Designing a minibinder against a PilT domain protein

The binder covers a mostly helical surface on its target, a PilT domain protein from the Terrabacteria group. Leucine, valine and methionine side chains form a hydrophobic strip there, bordered by charged residues. A model predicts every structure and outcome described here, and nothing is measured in an assay.

Target sequence: MLKVILDTSVFISALLSKNSETAPNQILARWQNGDFTLVTSPQLQEELVMVLLRKRISLDLIEDLLTNLETLAIQLQGVYQATYLDNIDPKDNIFLAAAYESKADYLVSLDNHLLSLKFYHRTQILIPSLFLQVI

Starting binder, 78 residues: MEAFLEFFSEMSHYRPDAEGRLRILRFVLAFLRAYENGSIDFSEDEFERIREEIREHYPDEVYERFEELYELVVRRAR

The predicted pose of the binder on its target:
């Protein structure tokens, strides 16, 4: 089963879009269908909640998402620290850290800083539409 | 909403352990839910455990902000 990390922007794009056919929405549907294993960490969940609250996503949706993460995702301890993006976008290091710690197959992102790496160790970094093609 | 976001931001600067921050963050969502609903529905035992964890591992400033959030919730629930 493929291990995948989703950038916060993928969740936000899916939740804010009215169109359920967008790639981010299809990815979330595929996750909930068990088509890949989502990996998360305390740092990733903290970031996700903070951003969703700032975007004024309803508490019901936020709590539903956290419940789905608790029941369907692999929970990392979050002990690895990545520094690769320290001078570019240090907040995105949490995604690289999770990717390395879990040996994730893919990191799905809409962020150009992450995408420009193409790979981080064994993890391939893909946009949502391309990721859908490999699952 | 602003006070809750400020608390989350300040907490991230002081607590070294991400699992602990997430545990506190998840509980503070219960504060926000109680604030929005106008009624307290979270566990008293869990509240006290979180309160003690903040007092033990964070500066007094963070603890005072947590108590301010609680006061907002209590005032709203009247």
């Amino acid at each position: 089963m493929l291990k995948v990390i989703l950038d916060t922007s993928v969740f936000i794009s899916a939740l804010l879009s009215k169109n359920s056919e967008t790639a981010p929405n299809q990815i979330l549907a595929r996750w909930q269908n068990g088509d890949f294993t989502l990996v998360t960490s305390p740092q990733l969940q903290e970031e996700l909640v903070m951003v969703l609250l700032r975007k004024r996503i309803s508490l019901d949706l936020i709590e539903d998402l956290l419940t789905n993460l608790e029941t369907l995702a692999i929970q990392l301890q979050g002990v690895y620290q990545a520094t690769y993006l320290d001078n570019i976008d240090p907040k995105d290091n949490i995604f690289l850290a999770a990717a390395y710690e879990s040996k994730a197959d893919y990191l799905v992102s809409l962020d150009n800083h992450l995408l420009s790496l193409k790979f981080y160790h064994r993890t391939q970094i893909l946009i949502p539409s391309l990721f859908l093609q490999v699952i | 909403m602003e006070a809750f976001l400020e608390f989350f931001s300040e907490m991230s600067h002081y607590r070294p352990d991400a699992e602990g921050r997430l545990r506190i963050l998840r509980f503070v969502l219960a504060f926000l839910r109680a604030y929005e609903n106008g009624s307290i529905d979270f566990s008293e035992d869990e509240f006290e455990r979180i309160r003690e964890e903040i007092r033990e591992h964070y500066p007094d400033e963070v603890y005072e902000r947590f108590e301010e959030l609680y006061e907002l919730v209590v005032r709203r629930a009247r």

The binder meets the target through its first two helices. Each candidate mutates the parent sequence, meaning the best binder so far, and is compared with it. Mutations come in groups, so their individual effects can only be inferred.

The first candidate combines F8M, L25F and R33K. Binder Phe8 rests on target Met50 and Leu53, Leu25 on target Glu46 and Val49, and Arg33 touches target Leu59 while pairing with Asp60 and Glu63. Carrying these mutations, the binder is predicted to bind about as well as the parent sequence, which stays. Met8 keeps the same partners, Phe25 trades target Val49 for Met50, and Lys33 retains the salt bridges. Preserving hydrophobicity and charge probably explains the tolerance.

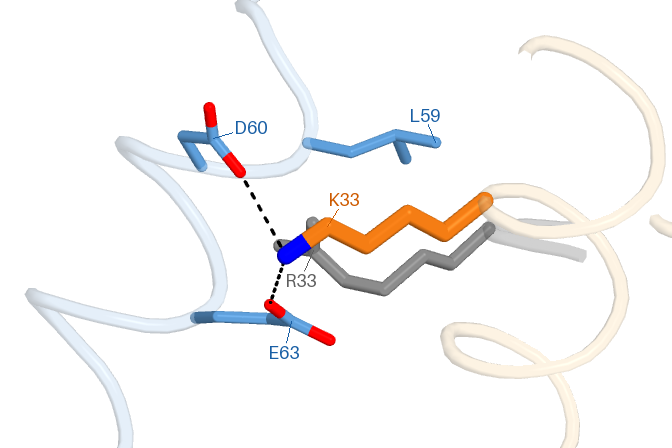
R33K beside target Leu59, Asp60 and Glu63, with the old side chain gray, the new one orange and the target's residues blue. The close-ups each come from a single predicted structure, whose polar contacts are dashed; the text counts only contacts that most of the models share.

F8H, R26K and L29K alter binder Phe8, on target Met50 and Leu53; Arg26, paired with target Glu70; and Leu29, on target Val49 and Leu53. The prediction is a far poorer binder, and the model cannot place it reliably. Putting lysine and histidine against the hydrophobic strip is a likely cause.

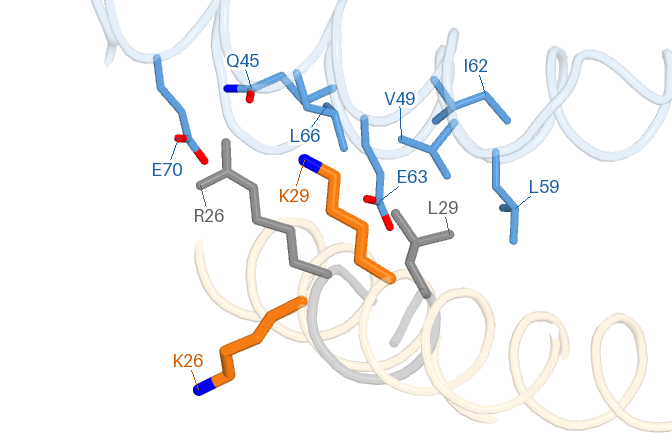
L29K and R26K laid onto the parent's pose, near target Val49, Leu66 and Glu70.

M1G, R26M and E36W replace binder Met1, which grazes target Leu53 and Arg56; Arg26, the partner of target Glu70; and Glu36, against target Leu59. With these installed, the binder is expected to be far inferior. No dependable arrangement emerges, perhaps because methionine cannot form the salt bridge to target Glu70.

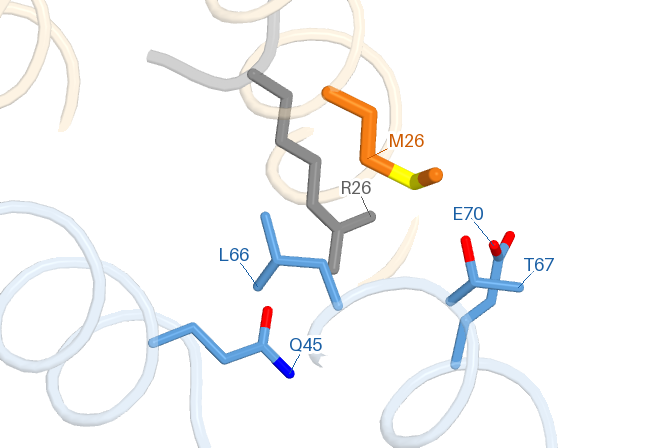
R26M near target Gln45, Leu66, Thr67 and Glu70.

A18G, L29Q and L32R affect binder Ala18, on target Pro42 and Gln43; Leu29, on target Val49 and Leu53; and Leu32, on target Leu59. The model suggests that they weaken binding greatly, leaving the binder's position uncertain. Polar side chains cover hydrophobic ones poorly, and glycine may loosen the second helix.

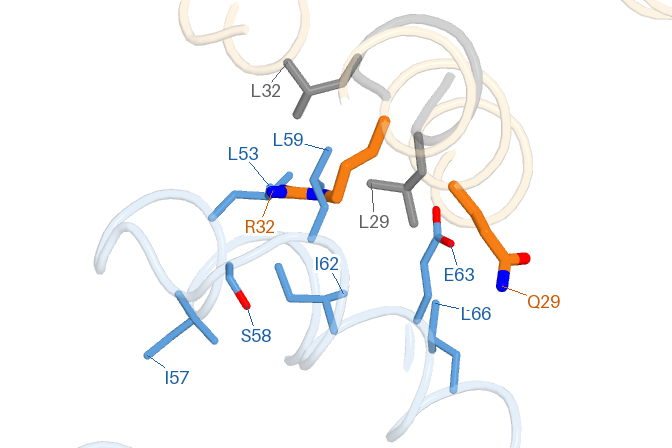
L29Q and L32R laid onto the parent's pose, near target Leu53, Leu59 and Ile62.

L25Y and L32E change binder Leu25, against target Glu46 and Val49, and Leu32, against target Leu59. The predicted binding outlook is negative. The binder shifts, with Tyr25 only brushing target Gln45 and Leu66, though Glu32 still meets Leu59. Binder Arg21 loses its salt bridge to target Glu46, and binder Leu29 leaves target Val49. Since phenylalanine is tolerated at position 25, the added hydroxyl or the charge at 32 may be responsible.

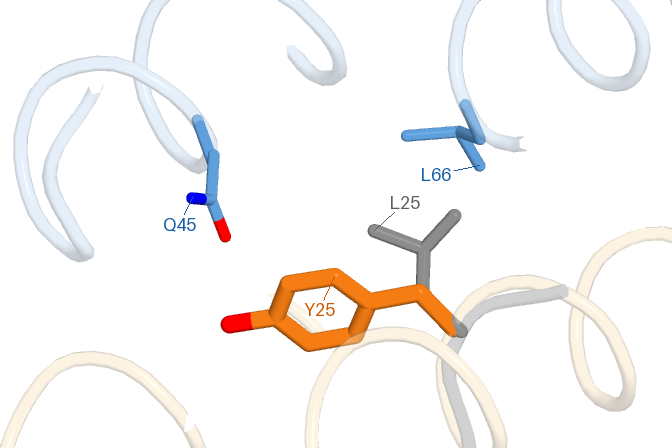
L25Y near target Gln45 and Leu66, with the old binder laid onto the new pose.

M1Y and L32Y replace binder Met1, loosely near target Leu53 and Arg56, and Leu32, on target Leu59. Carrying both, the binder is predicted to be much weaker and has no well-defined placement. A rigid ring may fit badly at position 32, although Tyr1 could also contribute.

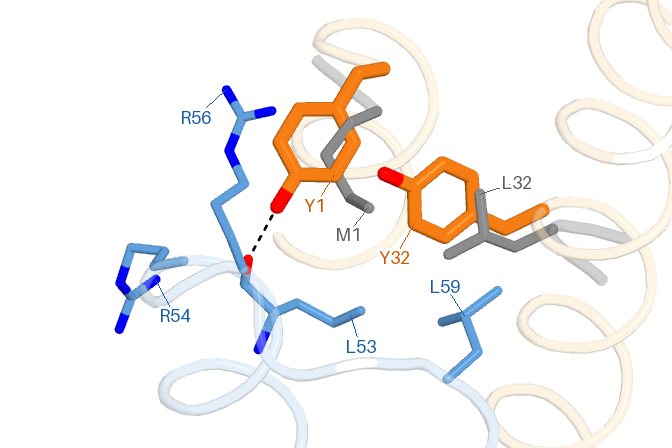
M1Y and L32Y near target Leu53, Arg54, Arg56 and Leu59.

L5V, L29Y and L32V exchange the binder leucines touching target Leu53 and Arg54, Val49 and Leu53, and Leu59, respectively. Together they give a far poorer binder in the prediction, again without a trustworthy structure. Valine has less reach and favors helices less than leucine, while tyrosine may crowd the center.

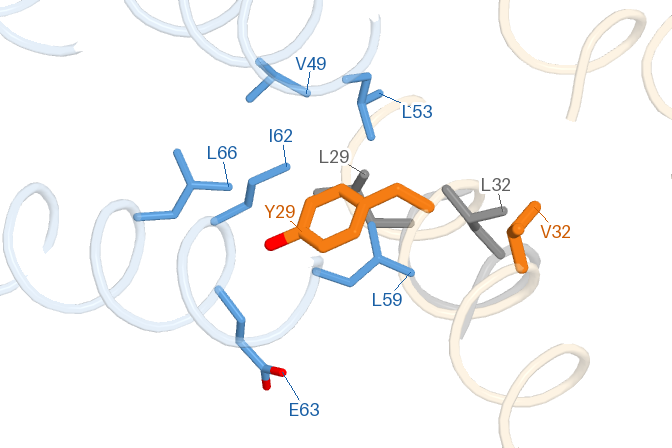
L29Y and L32V near target Val49, Leu53, Leu59 and Ile62.

L5F, E19A and L29F act on binder Leu5, against target Leu53 and Arg54; Glu19, against target Pro42; and Leu29, against target Val49 and Leu53. With these installed, the binder is expected to be inferior. Phe5 adds target Met50 and Ala19 keeps Pro42, but Phe29 turns toward target Leu59, Ile62 and Glu63. Its ring may be too large for leucine's place.

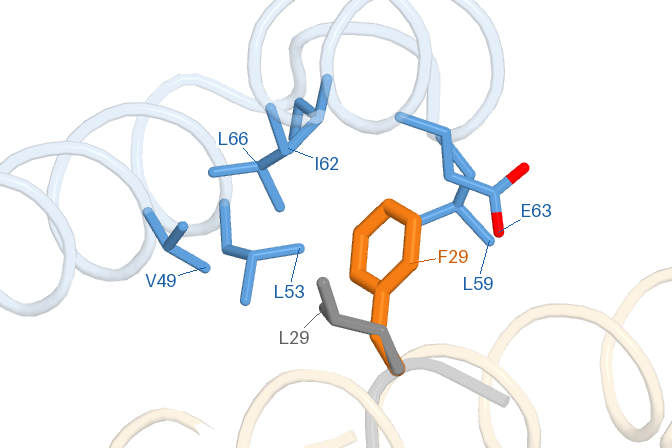
L29F among target Val49, Leu53, Leu59, Ile62, Glu63 and Leu66.

S9E, S12R and L32M replace binder Ser9 and Ser12, which scarcely reach target Met50 and Glu46, respectively, and Leu32, on target Leu59. The model suggests that they strengthen binding, and this candidate becomes the parent sequence. Glu9 lies against target Met50 and pairs with Arg54. Arg12 forms salt bridges with target Glu46 and Glu47, despite the like charge of nearby Arg54. Flexible Met32 spans target Leu53 and Leu59. Longer, complementary side chains probably outweigh the loss of binder Arg33's bridge to target Asp60.

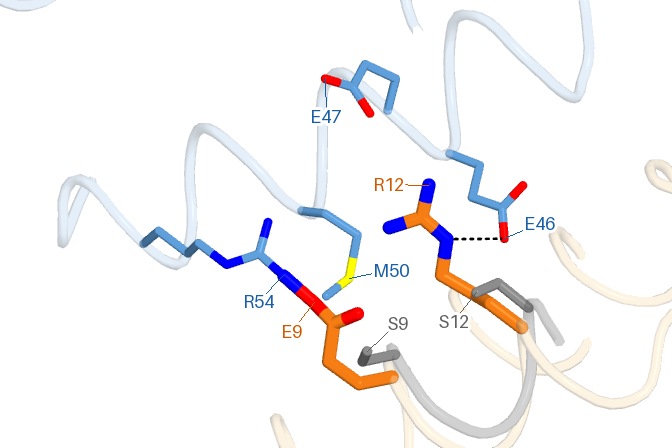
S12R and S9E facing target Glu46, Glu47, Met50 and Arg54.

A18R, L22F and R26M change binder Ala18, on target Gln43; Leu22, on target Pro42 and Gln45; and Arg26, which touches target Leu66 and pairs with Glu70. The predicted outlook for binding is negative. Arg18 takes over target Glu70 and hydrogen bonds to Gln75, Phe22 moves against Glu70, and Met26 meets Glu63 and Leu66. Binder Arg12 loses its bridge to target Glu46, so relocating the arginine may disturb pairing elsewhere.

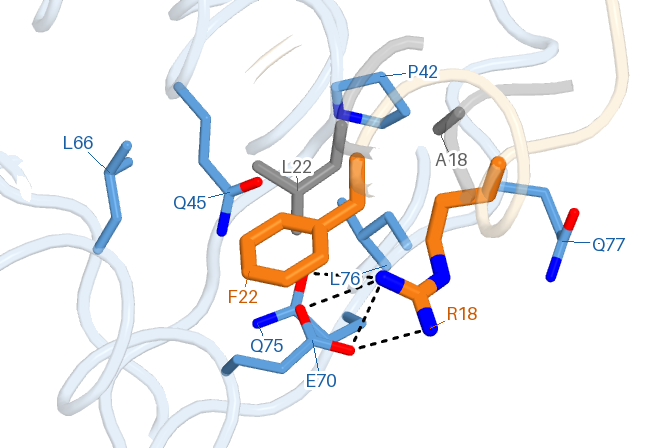
A18R and L22F near target Pro42, Glu70 and Gln75, with the old binder laid onto the new pose.

E19K and L29F alter binder Glu19, on target Pro42, and Leu29, on target Val49 and Leu53. Carrying them, the binder is predicted to be weaker. Lys19 hydrogen bonds to target Gln77, and Phe29 adds target Ile62 and Leu66. However, binder Leu25 slips off target Glu46, Arg12 loses its bridge there, and Met32 leaves target Leu53. The ring may displace its neighbors.

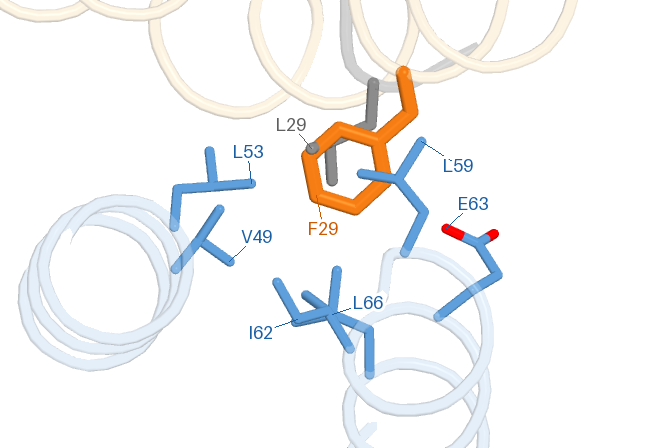
L29F near target Val49, Leu53, Ile62 and Leu66.

E9Q, R12M and E36Q neutralize binder Glu9, paired with target Arg54; Arg12, paired with target Glu46 and Glu47; and Glu36, against target Leu59. The computed result is a poorer binder. Gln9 manages a hydrogen bond to target Arg54, while Met12 and Gln36 only skim target Glu46 and Leu59. The missing salt bridges are the likeliest explanation.

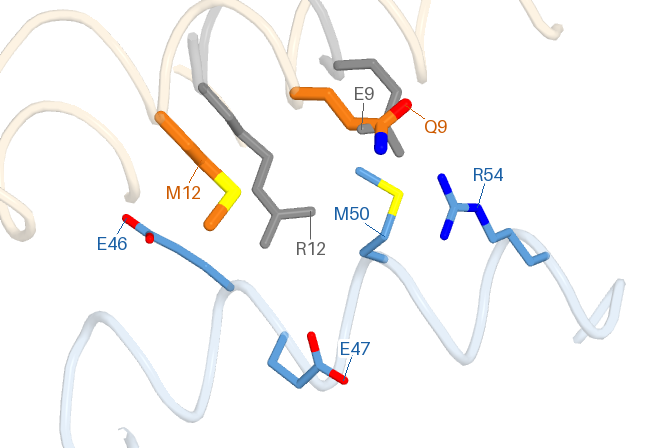
R12M and E9Q facing target Glu46, Glu47, Met50 and Arg54.

L5I and E19S replace binder Leu5, on target Leu53, and Glu19, on target Pro42. With both installed, the binder is expected to be superior, and it becomes the parent sequence. Ile5 keeps target Leu53, while Ser19 only brushes target Pro42 and Gln77. These contacts do not explain the gain.

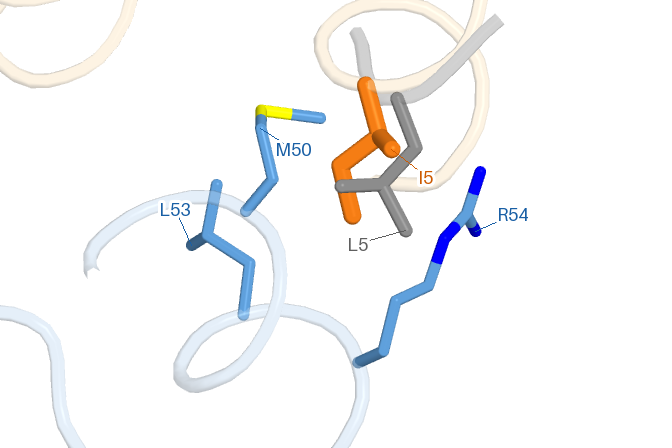
L5I near target Met50, Leu53 and Arg54.

L22F and L25Q change binder Leu22, on target Pro42 and Gln45, and Leu25, on target Glu46, Val49 and Met50. The model suggests that they leave binding about unchanged, so neither is kept. Phe22 adds target Glu46 and Leu66. Gln25 loses target Met50 but hydrogen bonds to the backbone of Glu46, which may offset its polarity.

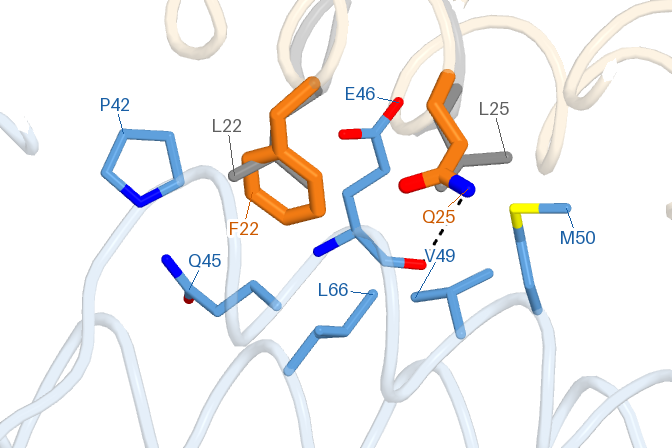
L22F and L25Q near target Pro42, Gln45, Glu46, Val49, Met50 and Leu66.

E2G and E36F replace binder Glu2 and Glu36, now in light contact with target Arg56 and Leu59, respectively. The predicted binding outlook is negative. Neither new residue holds a contact, and binder Met32 leaves target Leu53. Removing acidic side chains may unsettle this edge, though the contacts offer little evidence.

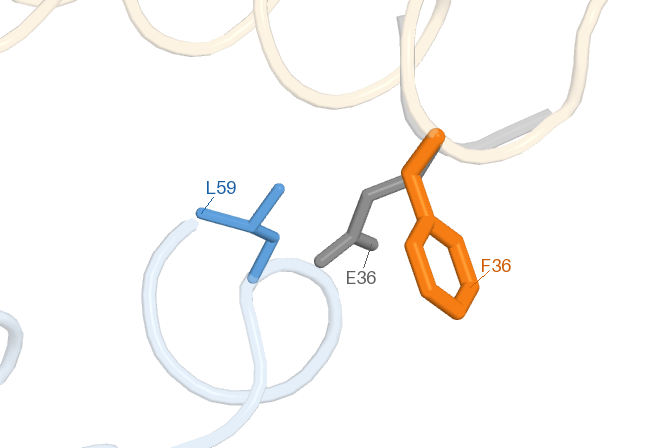
E36F near target Leu59.

R12N, A18G and E36G shorten binder Arg12, paired with target Glu46; Ala18, on target Pro42 and Gln43; and Glu36, just reaching target Leu59. Carrying these, the binder is predicted to be far weaker. Asn12 touches target Met50 instead, and both glycines lose contact. The lost salt bridge and more flexible helix probably compound each other.

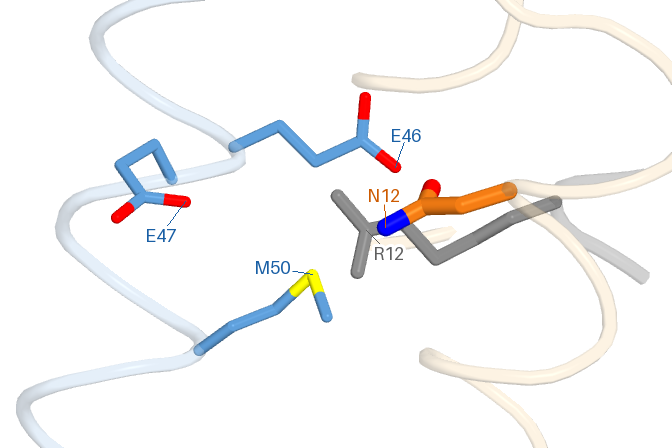
R12N near target Glu46, Glu47 and Met50.

R15D, R33K and R49E involve binder Arg33, against target Glu63, and binder Arg15 and Arg49, which have no lasting target contact. The prediction is a poorer binder. Lys33 nevertheless touches target Leu59 and pairs with Asp60 and Glu63. The contacts do not account for the decline, but added negative charge may suit this largely acidic surface poorly.

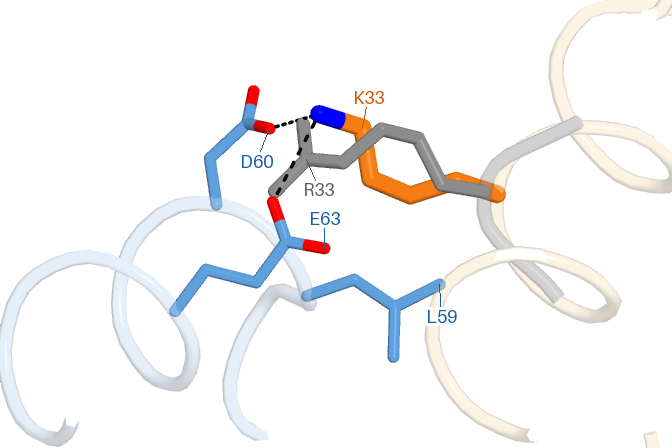
R33K beside target Leu59, Asp60 and Glu63.

F8L, L22F and A30E change binder Phe8, on target Glu46 and Met50; Leu22, on target Pro42 and Gln45; and Ala30, grazing target Glu63. With these installed, the binder is expected to be superior, and all three are kept. Leu8 stays on target Met50, Phe22 covers target Gln45, Glu46 and Leu66, and binder Arg12 regains its bridge to target Glu47. Glu30 sits near the like charge of target Glu63. Phe22 brings no predicted gain in earlier combinations, so the improvement may depend on its pairing with the smaller Leu8.

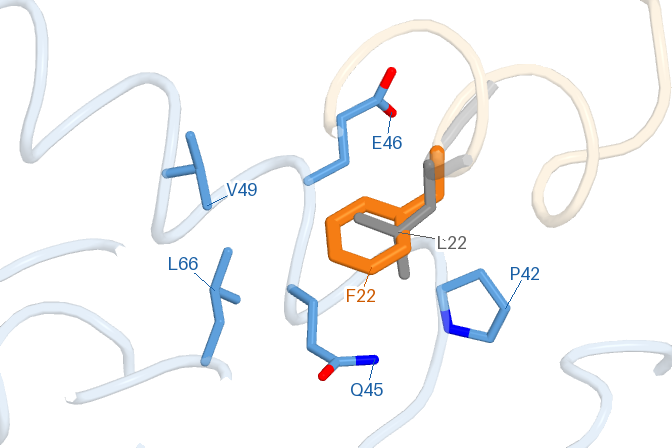
L22F near target Pro42, Gln45, Glu46, Val49 and Leu66.

This candidate is the best overall, with a confidently modelled interface and far better predicted binding than the start. It carries L5I, F8L, S9E, S12R, E19S, L22F, A30E and L32M.

Final binder: MEAFIEFLEEMRHYRPDASGRFRILRFVLEFMRAYENGSIDFSEDEFERIREEIREHYPDEVYERFEELYELVVRRAR

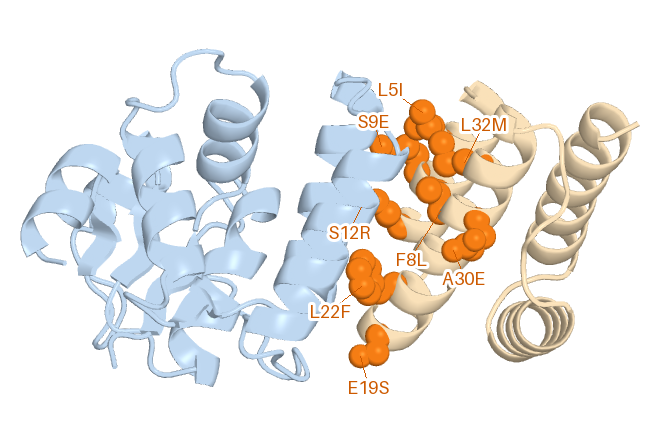
The final complex, with the target pale blue, the binder pale orange and side chains that differ from the start as orange spheres.

The predictions favor covering target Val49, Met50, Leu53 and Leu59 with medium-sized hydrophobic side chains: binder Ile5, Leu8, Leu25, Leu29 and Met32. Binder Phe22 can extend that cover to target Leu66, and position 25 also accepts phenylalanine or glutamine in the combinations tried. Around this core they favor complementary charges, with binder Glu9 facing target Arg54, Arg12 facing Glu46 and Glu47, Arg21 facing Glu46, Arg26 facing Glu70, and Arg33 facing Glu63.

They disfavor polar or aromatic residues at binder position 29, charged, aromatic or short ones at 32, and glycine in the contacting helices. Every candidate that replaces binder Ala18, Arg26 or Glu36, or removes Arg12, is also predicted to bind worse, although none tests those changes alone.